# Substitutions in a minibinder against an ArsR-type protein

The target is an HTH arsR-type domain-containing protein from Variovorax sp. PAMC 28711.

Target sequence: MASGTLTAVRLLKAIAQETRLRIIELLQQEDSLGLPAGVIAASLDIPPNLISFHLKELAAAGILQKKTSGRNIIYSIDSEIMESFFVEMMKYRVLPRS

Starting binder sequence: DEEDEEEEEEEAARLADAILRLFLNLLKRMARRFEGSKYSDASEEKFRKMEEFLNSDEARQFLARLIRRVLKEDAEQ

Structure prediction before any mutation:
């Protein structure tokens, strides 16, 4: 828990990109189901190779989980990571002291 | 030079808005989990205060400045 602030900044660096935020917003709407890369690409109207690059970056940062369902890789938001990110960001300057 | 700075400010503002929407959605999901518990009244006030802050200009301006700092540090690497 001592490195939560550095983790929050690292996650912010990974998230602060327009395409990656669009991916996260889409996956938030799907709740815990997740989507394969092809569906994400079609939904956002973005080339599949570009989507794959951003999904890899988000997964490497720990923001997305990957699960195999048959022949598909399903990407979903890691709820624990995102809630921890939110809590740490609220600790900076935006959360009231008391 | 000046066009680059304006583009960076506009990008940071768009990213801040998107991240605030993300935080508001996370807050709503967390609040719904507490609505199913016996501690919902006290938690409801805390969530409402957090929601108020996330909708404020102060939060937006702070986050946009932080994003610009973080993106600038990446560009220097």
């Amino acid at each position: 828990m001592a490195s939560g602030t550095l983790t929050a900044v690292r996650l912010l660096k990974a998230i602060a990109q327009e395409t990656r935020l669009r991916i996260i917003e889409l996956l938030q709407q799907e709740d815990s189901l997740g989507l394969p890369a092809g569906v994400i690409a079609a939904s956002l109207d973005i080339p599949p190779n570009l989507i794959s690059f951003h999904l890899k970056e988000l997964a490497a940062a720990g923001i997305l989980q990957k699960k195999t369902s048959g022949r598909n890789i399903i990407y979903s938001i890691d709820s624990e990571i995102m809630e921890s990110f939110f809590v740490e960001m609220m600790k900076y300057r935006v959360l009231p002291r008391s | 030079d000046e066009e680059d700075e304006e583009e960076e400010e506009e990008e940071a503002a768009r990213l801040a808005d998107a991240i605030l929407r993300l935080f508001l959605n996370l807050l709503k999901r967390m609040a719904r989990r507490f609505e199913g518990s016996k501690y919902s009244d006290a938690s409801e006030e805390k969530f409402r205060k957090m929601e108020e802050f996330l909708n404020s200009d102060e939060a937006r301006q702070f986050l946009a400045r932080l994003i610009r700092r973080v993106l600038k540090e990446d560009a220097e690497q």

All structures and binding changes here are computed, not measured, and reflect how a predictive model rates each variant's interface.

## Binder helix 1 and its neighbors

Step 1. Binder Leu15 rests against target Ala16, Gln17 and Leu21, and binder Leu26 against target Met82. What does Leu15Met + Leu26Trp do?

Result: Predicted affinity falls, and the starting design stays. Met15 loses target Leu21, while Trp26 adds target Ser79 and Glu83. Binder Asn25 also loses its hydrogen bond to target Gln28, so the large ring may be disturbing its neighbors, though either substitution could be responsible.

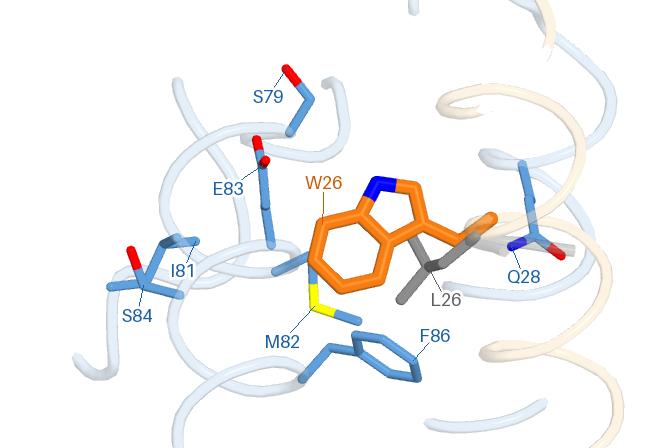
Leu26Trp near target Met82 and Glu83, with the old side chain in gray, the new one in orange and target residues in blue. In every panel, a dashed line is a polar contact in that particular model; the text goes by what most predictions agree on, which may be fewer bonds.

Step 2. Binder Arg29 forms a salt bridge with target Asp31, and Phe53 in binder helix 2 touches target Met90 and Val94. How does Arg29Met + Phe53Leu compare?

Result: It ranks about the same and is not kept. Neither new residue holds a steady contact, but binder Leu66 and Arg69 pick up target Tyr92, which may offset the losses.

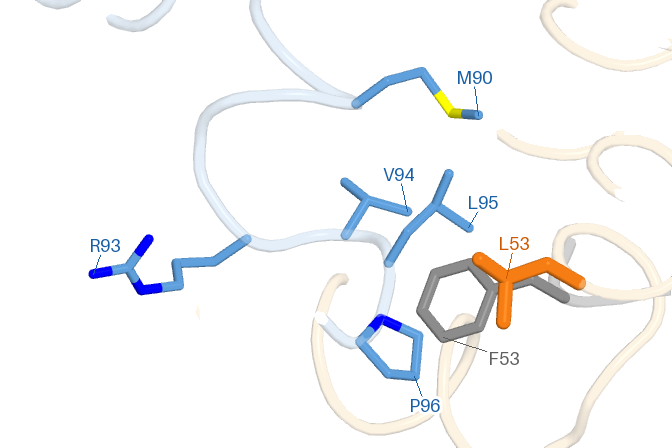
Phe53Leu near target Met90 and Val94.

Step 3. Binder Leu27 lies against target Phe86, and binder Leu15 against target Ala16, Gln17 and Leu21. What follows from Leu15Ile + Leu27Ala?

Result: The variant ranks far lower and is dropped, with no reliable placement on the target. Alanine removes nonpolar surface and isoleucine branches close to the backbone, so either could spoil the fit.

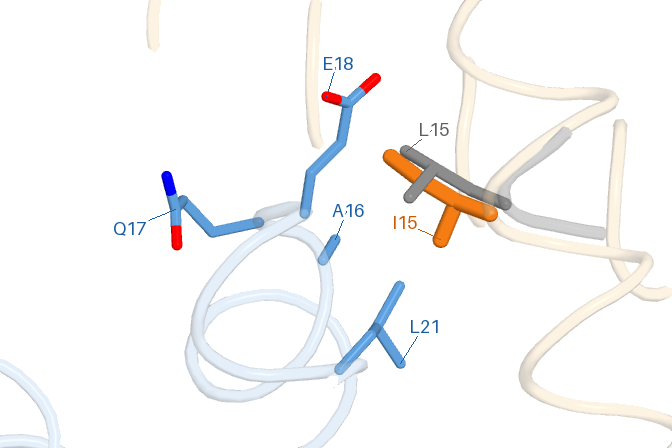
Leu15Ile beside target Ala16, Gln17 and Leu21.

Step 4. Binder Phe23 sits among target Phe85, Phe86 and Met89. What happens with Phe23His?

Result: Predicted affinity falls steeply, and the change is discarded. The model cannot settle on a bound arrangement. A smaller, polar ring probably suits this oily patch poorly.

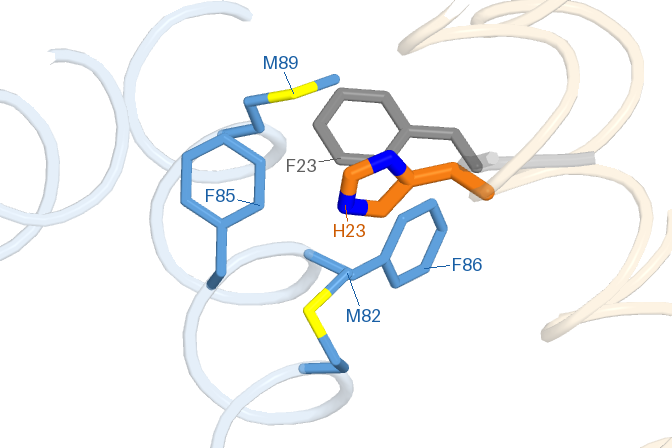
Phe23His among target Phe85, Phe86 and Met89.

Step 5. Binder Leu22 touches target Ile24, Gln28 and Met82. Its backbone hydrogen-bonds to target Gln28, as does binder Asn25. How does Leu22Asn + Asn25Gln fare?

Result: It ranks far lower and is set aside. Asn22 keeps the backbone bond but loses target Met82, and Gln25 only grazes target Gln28. Polarity beside target Ile24 and the lost Asn25 bond are both plausible costs.

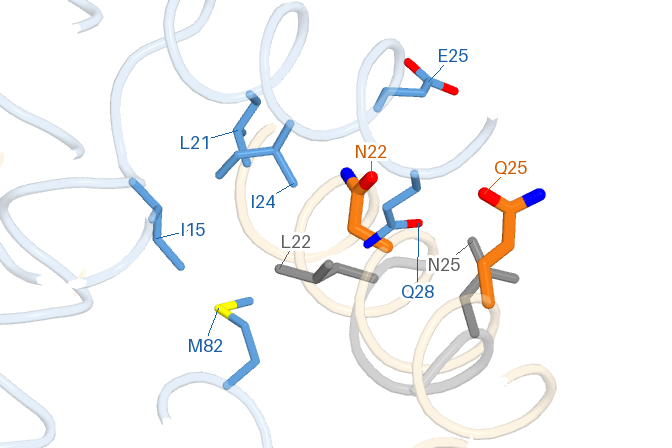
Leu22Asn + Asn25Gln around target Ile24, Glu25 and Gln28.

Step 6. Binder Leu22 lies by target Ile24, Gln28 and Met82, while Val70 in binder helix 3 meets target Lys13. What does Leu22Phe + Val70Ala bring?

Result: A large fall in predicted affinity leaves the starting design in place. Phe22 reaches target Ile77, and Ala70 still meets target Lys13. However, the binder shifts and its Ile19 loses target Leu21, suggesting that the ring may be too bulky.

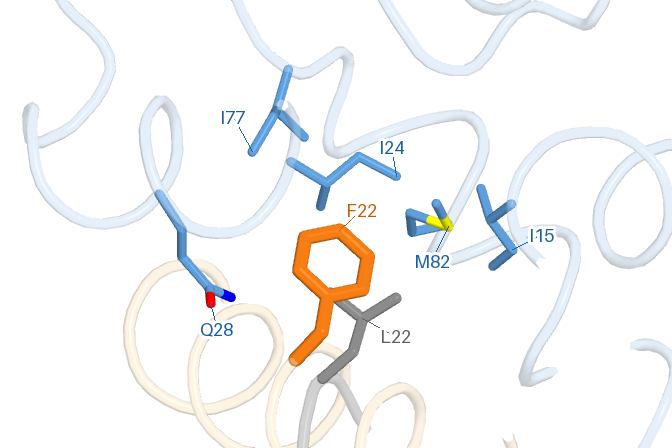
Leu22Phe near target Ile24, Gln28 and Ile77.

## The stretch from binder Leu15 to Phe23

Step 7. Binder Arg21 pairs with target Glu25, and binder Leu15 covers target Ala16, Gln17 and Leu21. Where does Leu15Met + Arg21Gln rank?

Result: It ranks far lower and is not kept. Met15 retains only target Ala16, and Gln21 has no lasting contact. Losing the salt bridge probably hurts, but Met15 also gives up packing, as in step 1.

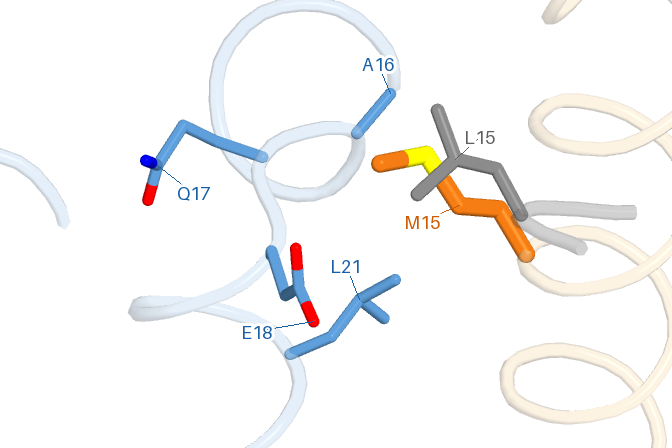
Leu15Met near target Ala16, Gln17 and Leu21.

Step 8. Binder Ala18 touches only target Leu21. What is the effect of Ala18Met?

Result: Predicted affinity rises, making this the best design so far. Met18 spans target Glu18, Leu21 and Arg22. Its long, flexible side chain likely fills space that alanine leaves empty, including along the carbon stems of the charged residues.

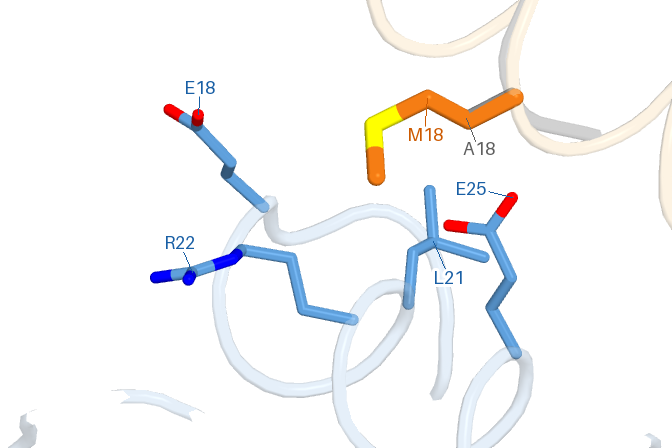
Ala18Met beside target Glu18, Leu21 and Arg22.

Step 9. In the Met18 design, binder Phe23 still contacts target Phe85, Phe86 and Met89. How does Phe23Arg compare?

Result: It ranks lower, so phenylalanine stays. Arg23 merely brushes target Phe86, and binder Leu26 and Leu27 lose their contacts with target Met82 and Phe86. A charged group seems poorly matched to this nonpolar surface.

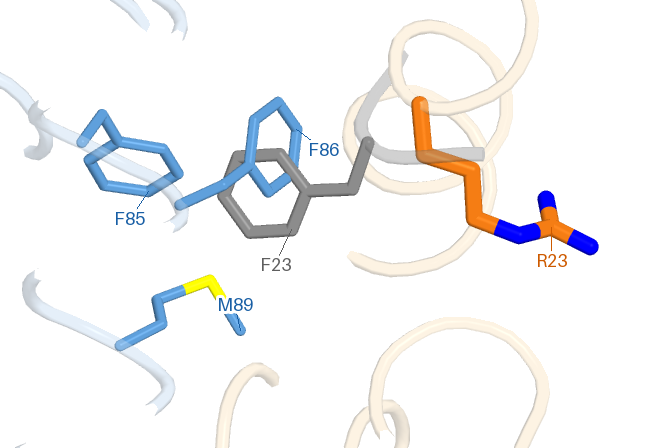
Phe23Arg near target Phe85, Phe86 and Met89.

Step 10. Binder Phe23 occupies that same patch, and Asp74 in binder helix 3 touches target Lys13. What does Phe23Tyr + Asp74Asn do?

Result: Predicted affinity falls, and the pair is dropped. Tyr23 hydrogen-bonds to the backbone of target Met82 but loses target Met89. Asn74 lets go of target Lys13, which pairs with binder Glu73 instead. The hydroxyl may displace the ring, although the lost charge could also matter.

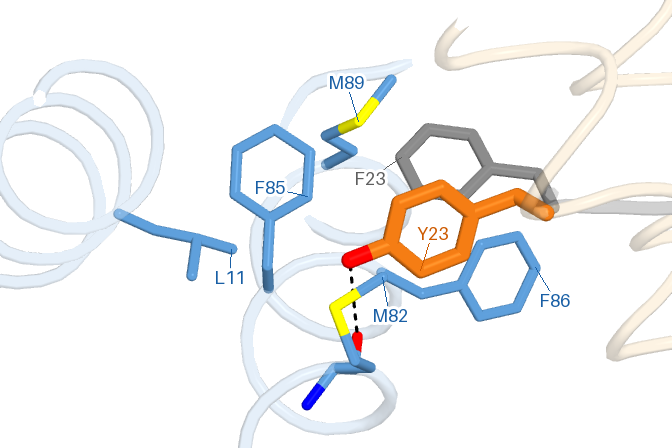
Phe23Tyr among target Met82, Phe85, Phe86 and Met89.

## The binder's loop and helix 1

Step 11. Binder Lys38 lies in a loop, with no persistent target contact. What comes of Lys38Gly?

Result: Predicted affinity is essentially unchanged, and lysine stays. Gly38 makes no steady contact either, consistent with a position outside the interface.

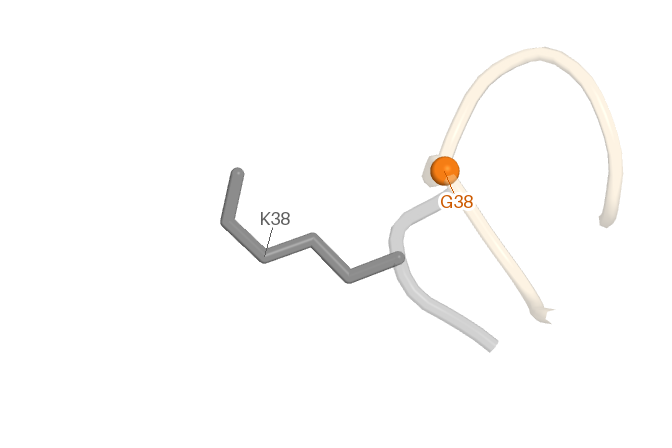
Lys38Gly, with no target residue close enough to be drawn.

Step 12. Binder Met18 lies across target Glu18, Leu21 and Arg22. How does Met18Val fare?

Result: It ranks far lower and is discarded, with no dependable bound structure. Short reach alone cannot explain this, because alanine permits a confident placement. Valine's branching near the backbone may crowd the contact or weaken the helix.

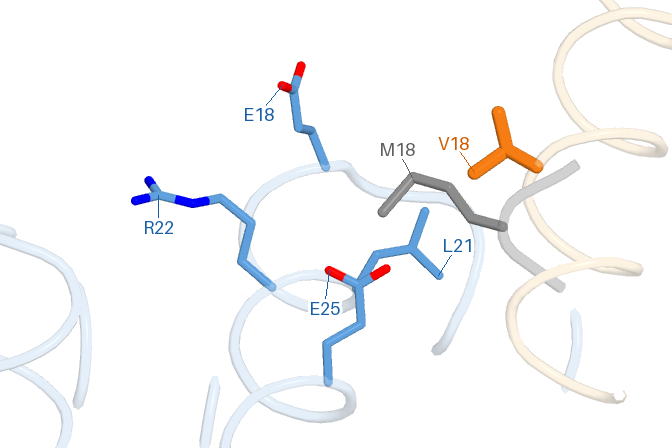
Met18Val near target Glu18, Leu21 and Arg22.

Step 13. Binder Leu22 now touches target Ile24 and Glu25 and keeps its backbone bond to target Gln28. Binder Leu26 rests on target Met82. What happens with Leu22Ile + Leu26Thr?

Result: The pair ranks higher and joins Met18 in the best design so far. Ile22 adds packing against target Leu21 and Gln28. Thr26 hydrogen-bonds to target Gln28 while touching target Met82, Glu83 and Phe86. These compact side chains appear to suit a partly polar surface, but their separate contributions are unknown.

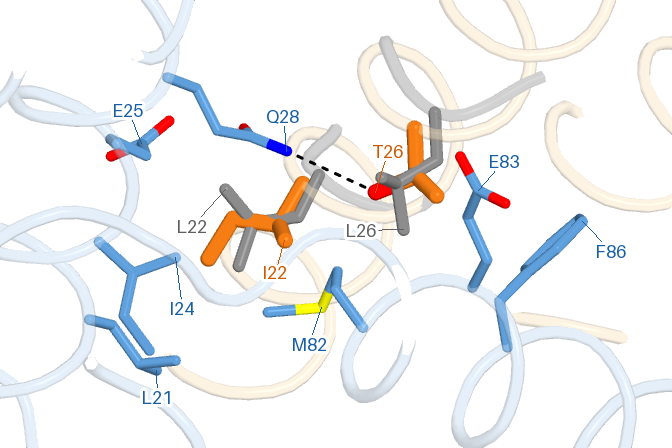
Leu22Ile + Leu26Thr around target Ile24, Gln28, Met82 and Phe86.

## Contacts across the three binder helices

Step 14. Binder Ile19 touches target Ile15 and Leu21, and Met50 in binder helix 2 touches target Phe86 and Met90. What does Ile19Trp + Met50His bring?

Result: Predicted affinity falls, and neither is kept. Trp19 adds target Leu12, and His50 keeps both partners, so the contacts do not explain the fall. Bulk at 19 or polarity at 50 may be responsible.

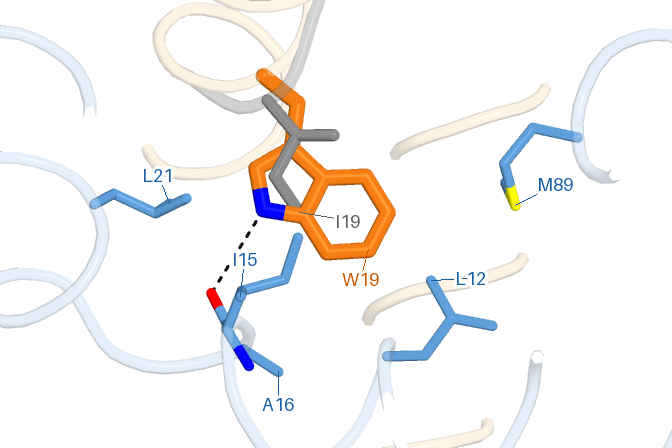
Ile19Trp near target Leu12, Ile15 and Leu21.

Step 15. Leu54 in binder helix 2 sits against target Phe86 and Met90. Where does Leu54Phe rank?

Result: It ranks lower, so leucine stays. Phe54 keeps both partners, but binder Thr26 loses target Met82 and Phe86. The larger ring may push neighboring surfaces apart.

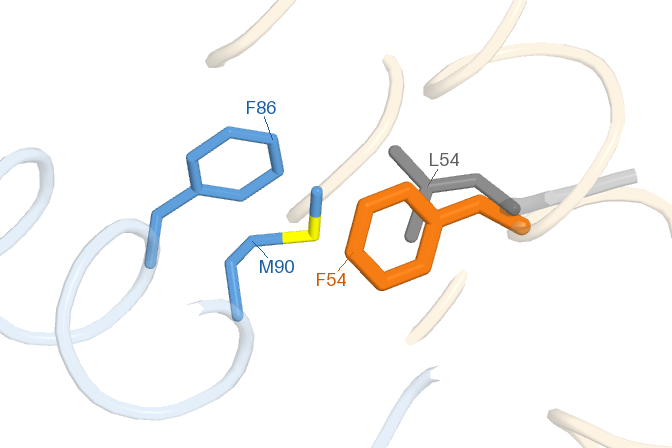
Leu54Phe beside target Phe86 and Met90.

Step 16. Binder Arg14 just skims target Glu18. Binder Thr26 bonds to target Gln28 and touches target Met82, Glu83 and Phe86. What follows from Arg14Tyr + Thr26Lys?

Result: Predicted affinity falls, and the pair is set aside. Tyr14 gains a hydrogen bond to target Glu18, but Lys26 retains only target Glu83. Binder Ile22 and Asn25 also stop packing against target Gln28, and these losses probably outweigh the new bond.

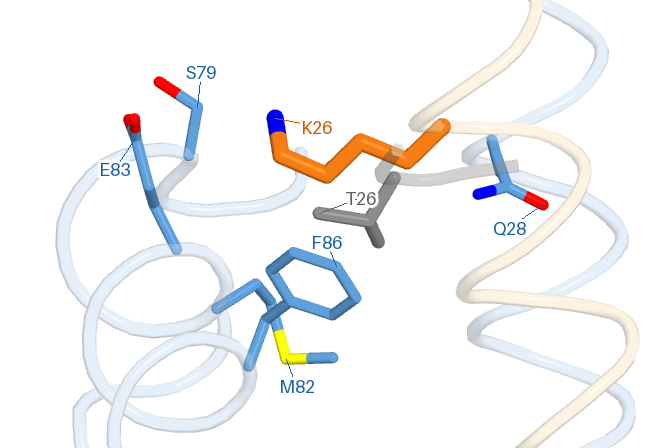
Thr26Lys near target Gln28, Met82, Glu83 and Phe86.

Step 17. Binder Met18 meets target Glu18, Leu21 and Arg22, and binder Ile19 meets target Ile15 and Leu21. How does Met18Thr + Ile19Phe compare?

Result: It ranks lower and is dropped. Phe19 adds target Leu12, Ala16 and Phe85, while Thr18 keeps only target Leu21. Threonine is short and branched like valine, making it a likely cost, though the ring could contribute.

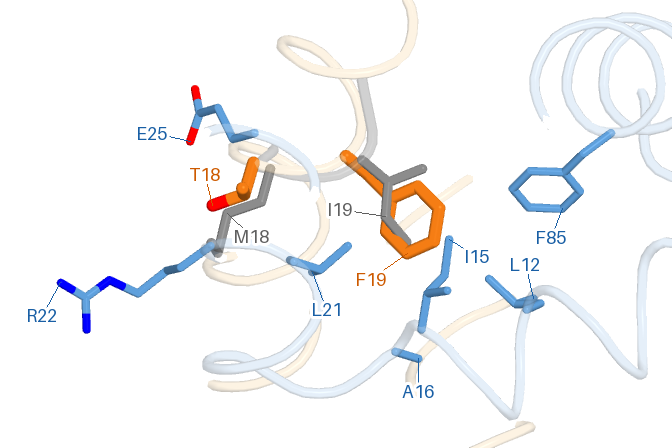
Met18Thr + Ile19Phe near target Leu12, Ile15, Leu21 and Phe85.

Step 18. In binder helix 3, Phe62 touches target Arg93, and Asp74 now forms a salt bridge with target Lys13. What is the effect of Phe62Trp + Asp74Met?

Result: Predicted affinity rises, and both substitutions are kept. Trp62 contacts target Met89, Met90 and Arg93 and hydrogen-bonds to the Arg93 backbone. Met74 trades the salt bridge for packing against target Lys13. Tryptophan's broad ring and NH donor offer a likely explanation, but neither substitution is tested alone.

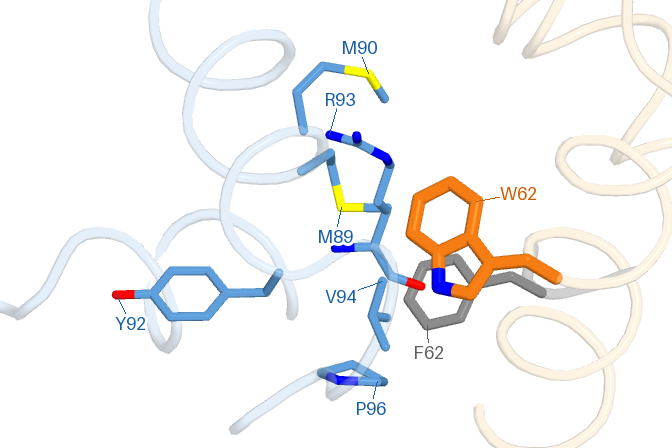
Phe62Trp beside target Met89, Met90 and Arg93.

## What the target wants from a binder

The best design overall carries Ala18Met + Leu22Ile + Leu26Thr + Phe62Trp + Asp74Met. It ranks far higher than the start, and its interface is predicted with confidence.

Final binder sequence: DEEDEEEEEEEAARLADMILRIFLNTLKRMARRFEGSKYSDASEEKFRKMEEFLNSDEARQWLARLIRRVLKEMAEQ

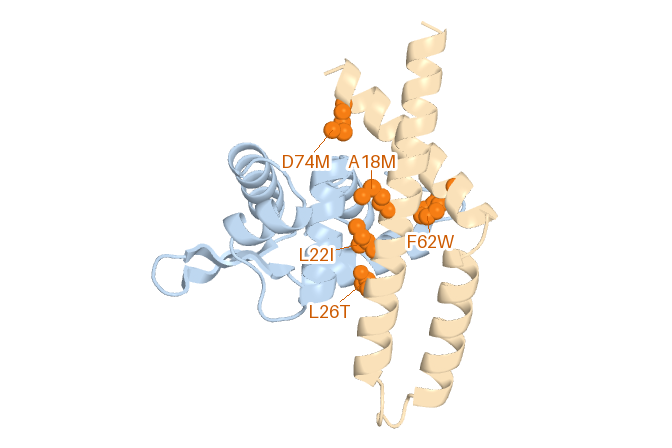
The final complex, with the target in pale blue, the binder in pale orange and side chains that differ from the start as orange spheres.

The predictions favor nonpolar coverage of two target surfaces, mainly by binder helix 1. Around target Leu21, they favor binder Leu15, Ile19 and a long, flexible Met18. On target Phe85, Phe86, Met89 and Met90, they favor binder Phe23, supported by Leu27 and Leu54. Between these surfaces, compact binder Ile22 and Thr26 work alongside Asn25 to hold target Gln28.

At the edges, the favored design keeps binder Arg21 paired with target Glu25. It also places binder Trp62 by target Arg93 and binder Met74 by target Lys13, a combination supported only as a pair.

The predictions argue against polar or charged side chains at binder position 23, short branched ones at 18, and phenylalanine at 54. Large rings at binder positions 19, 22 and 26 also look unfavorable, though each is tested only alongside another substitution.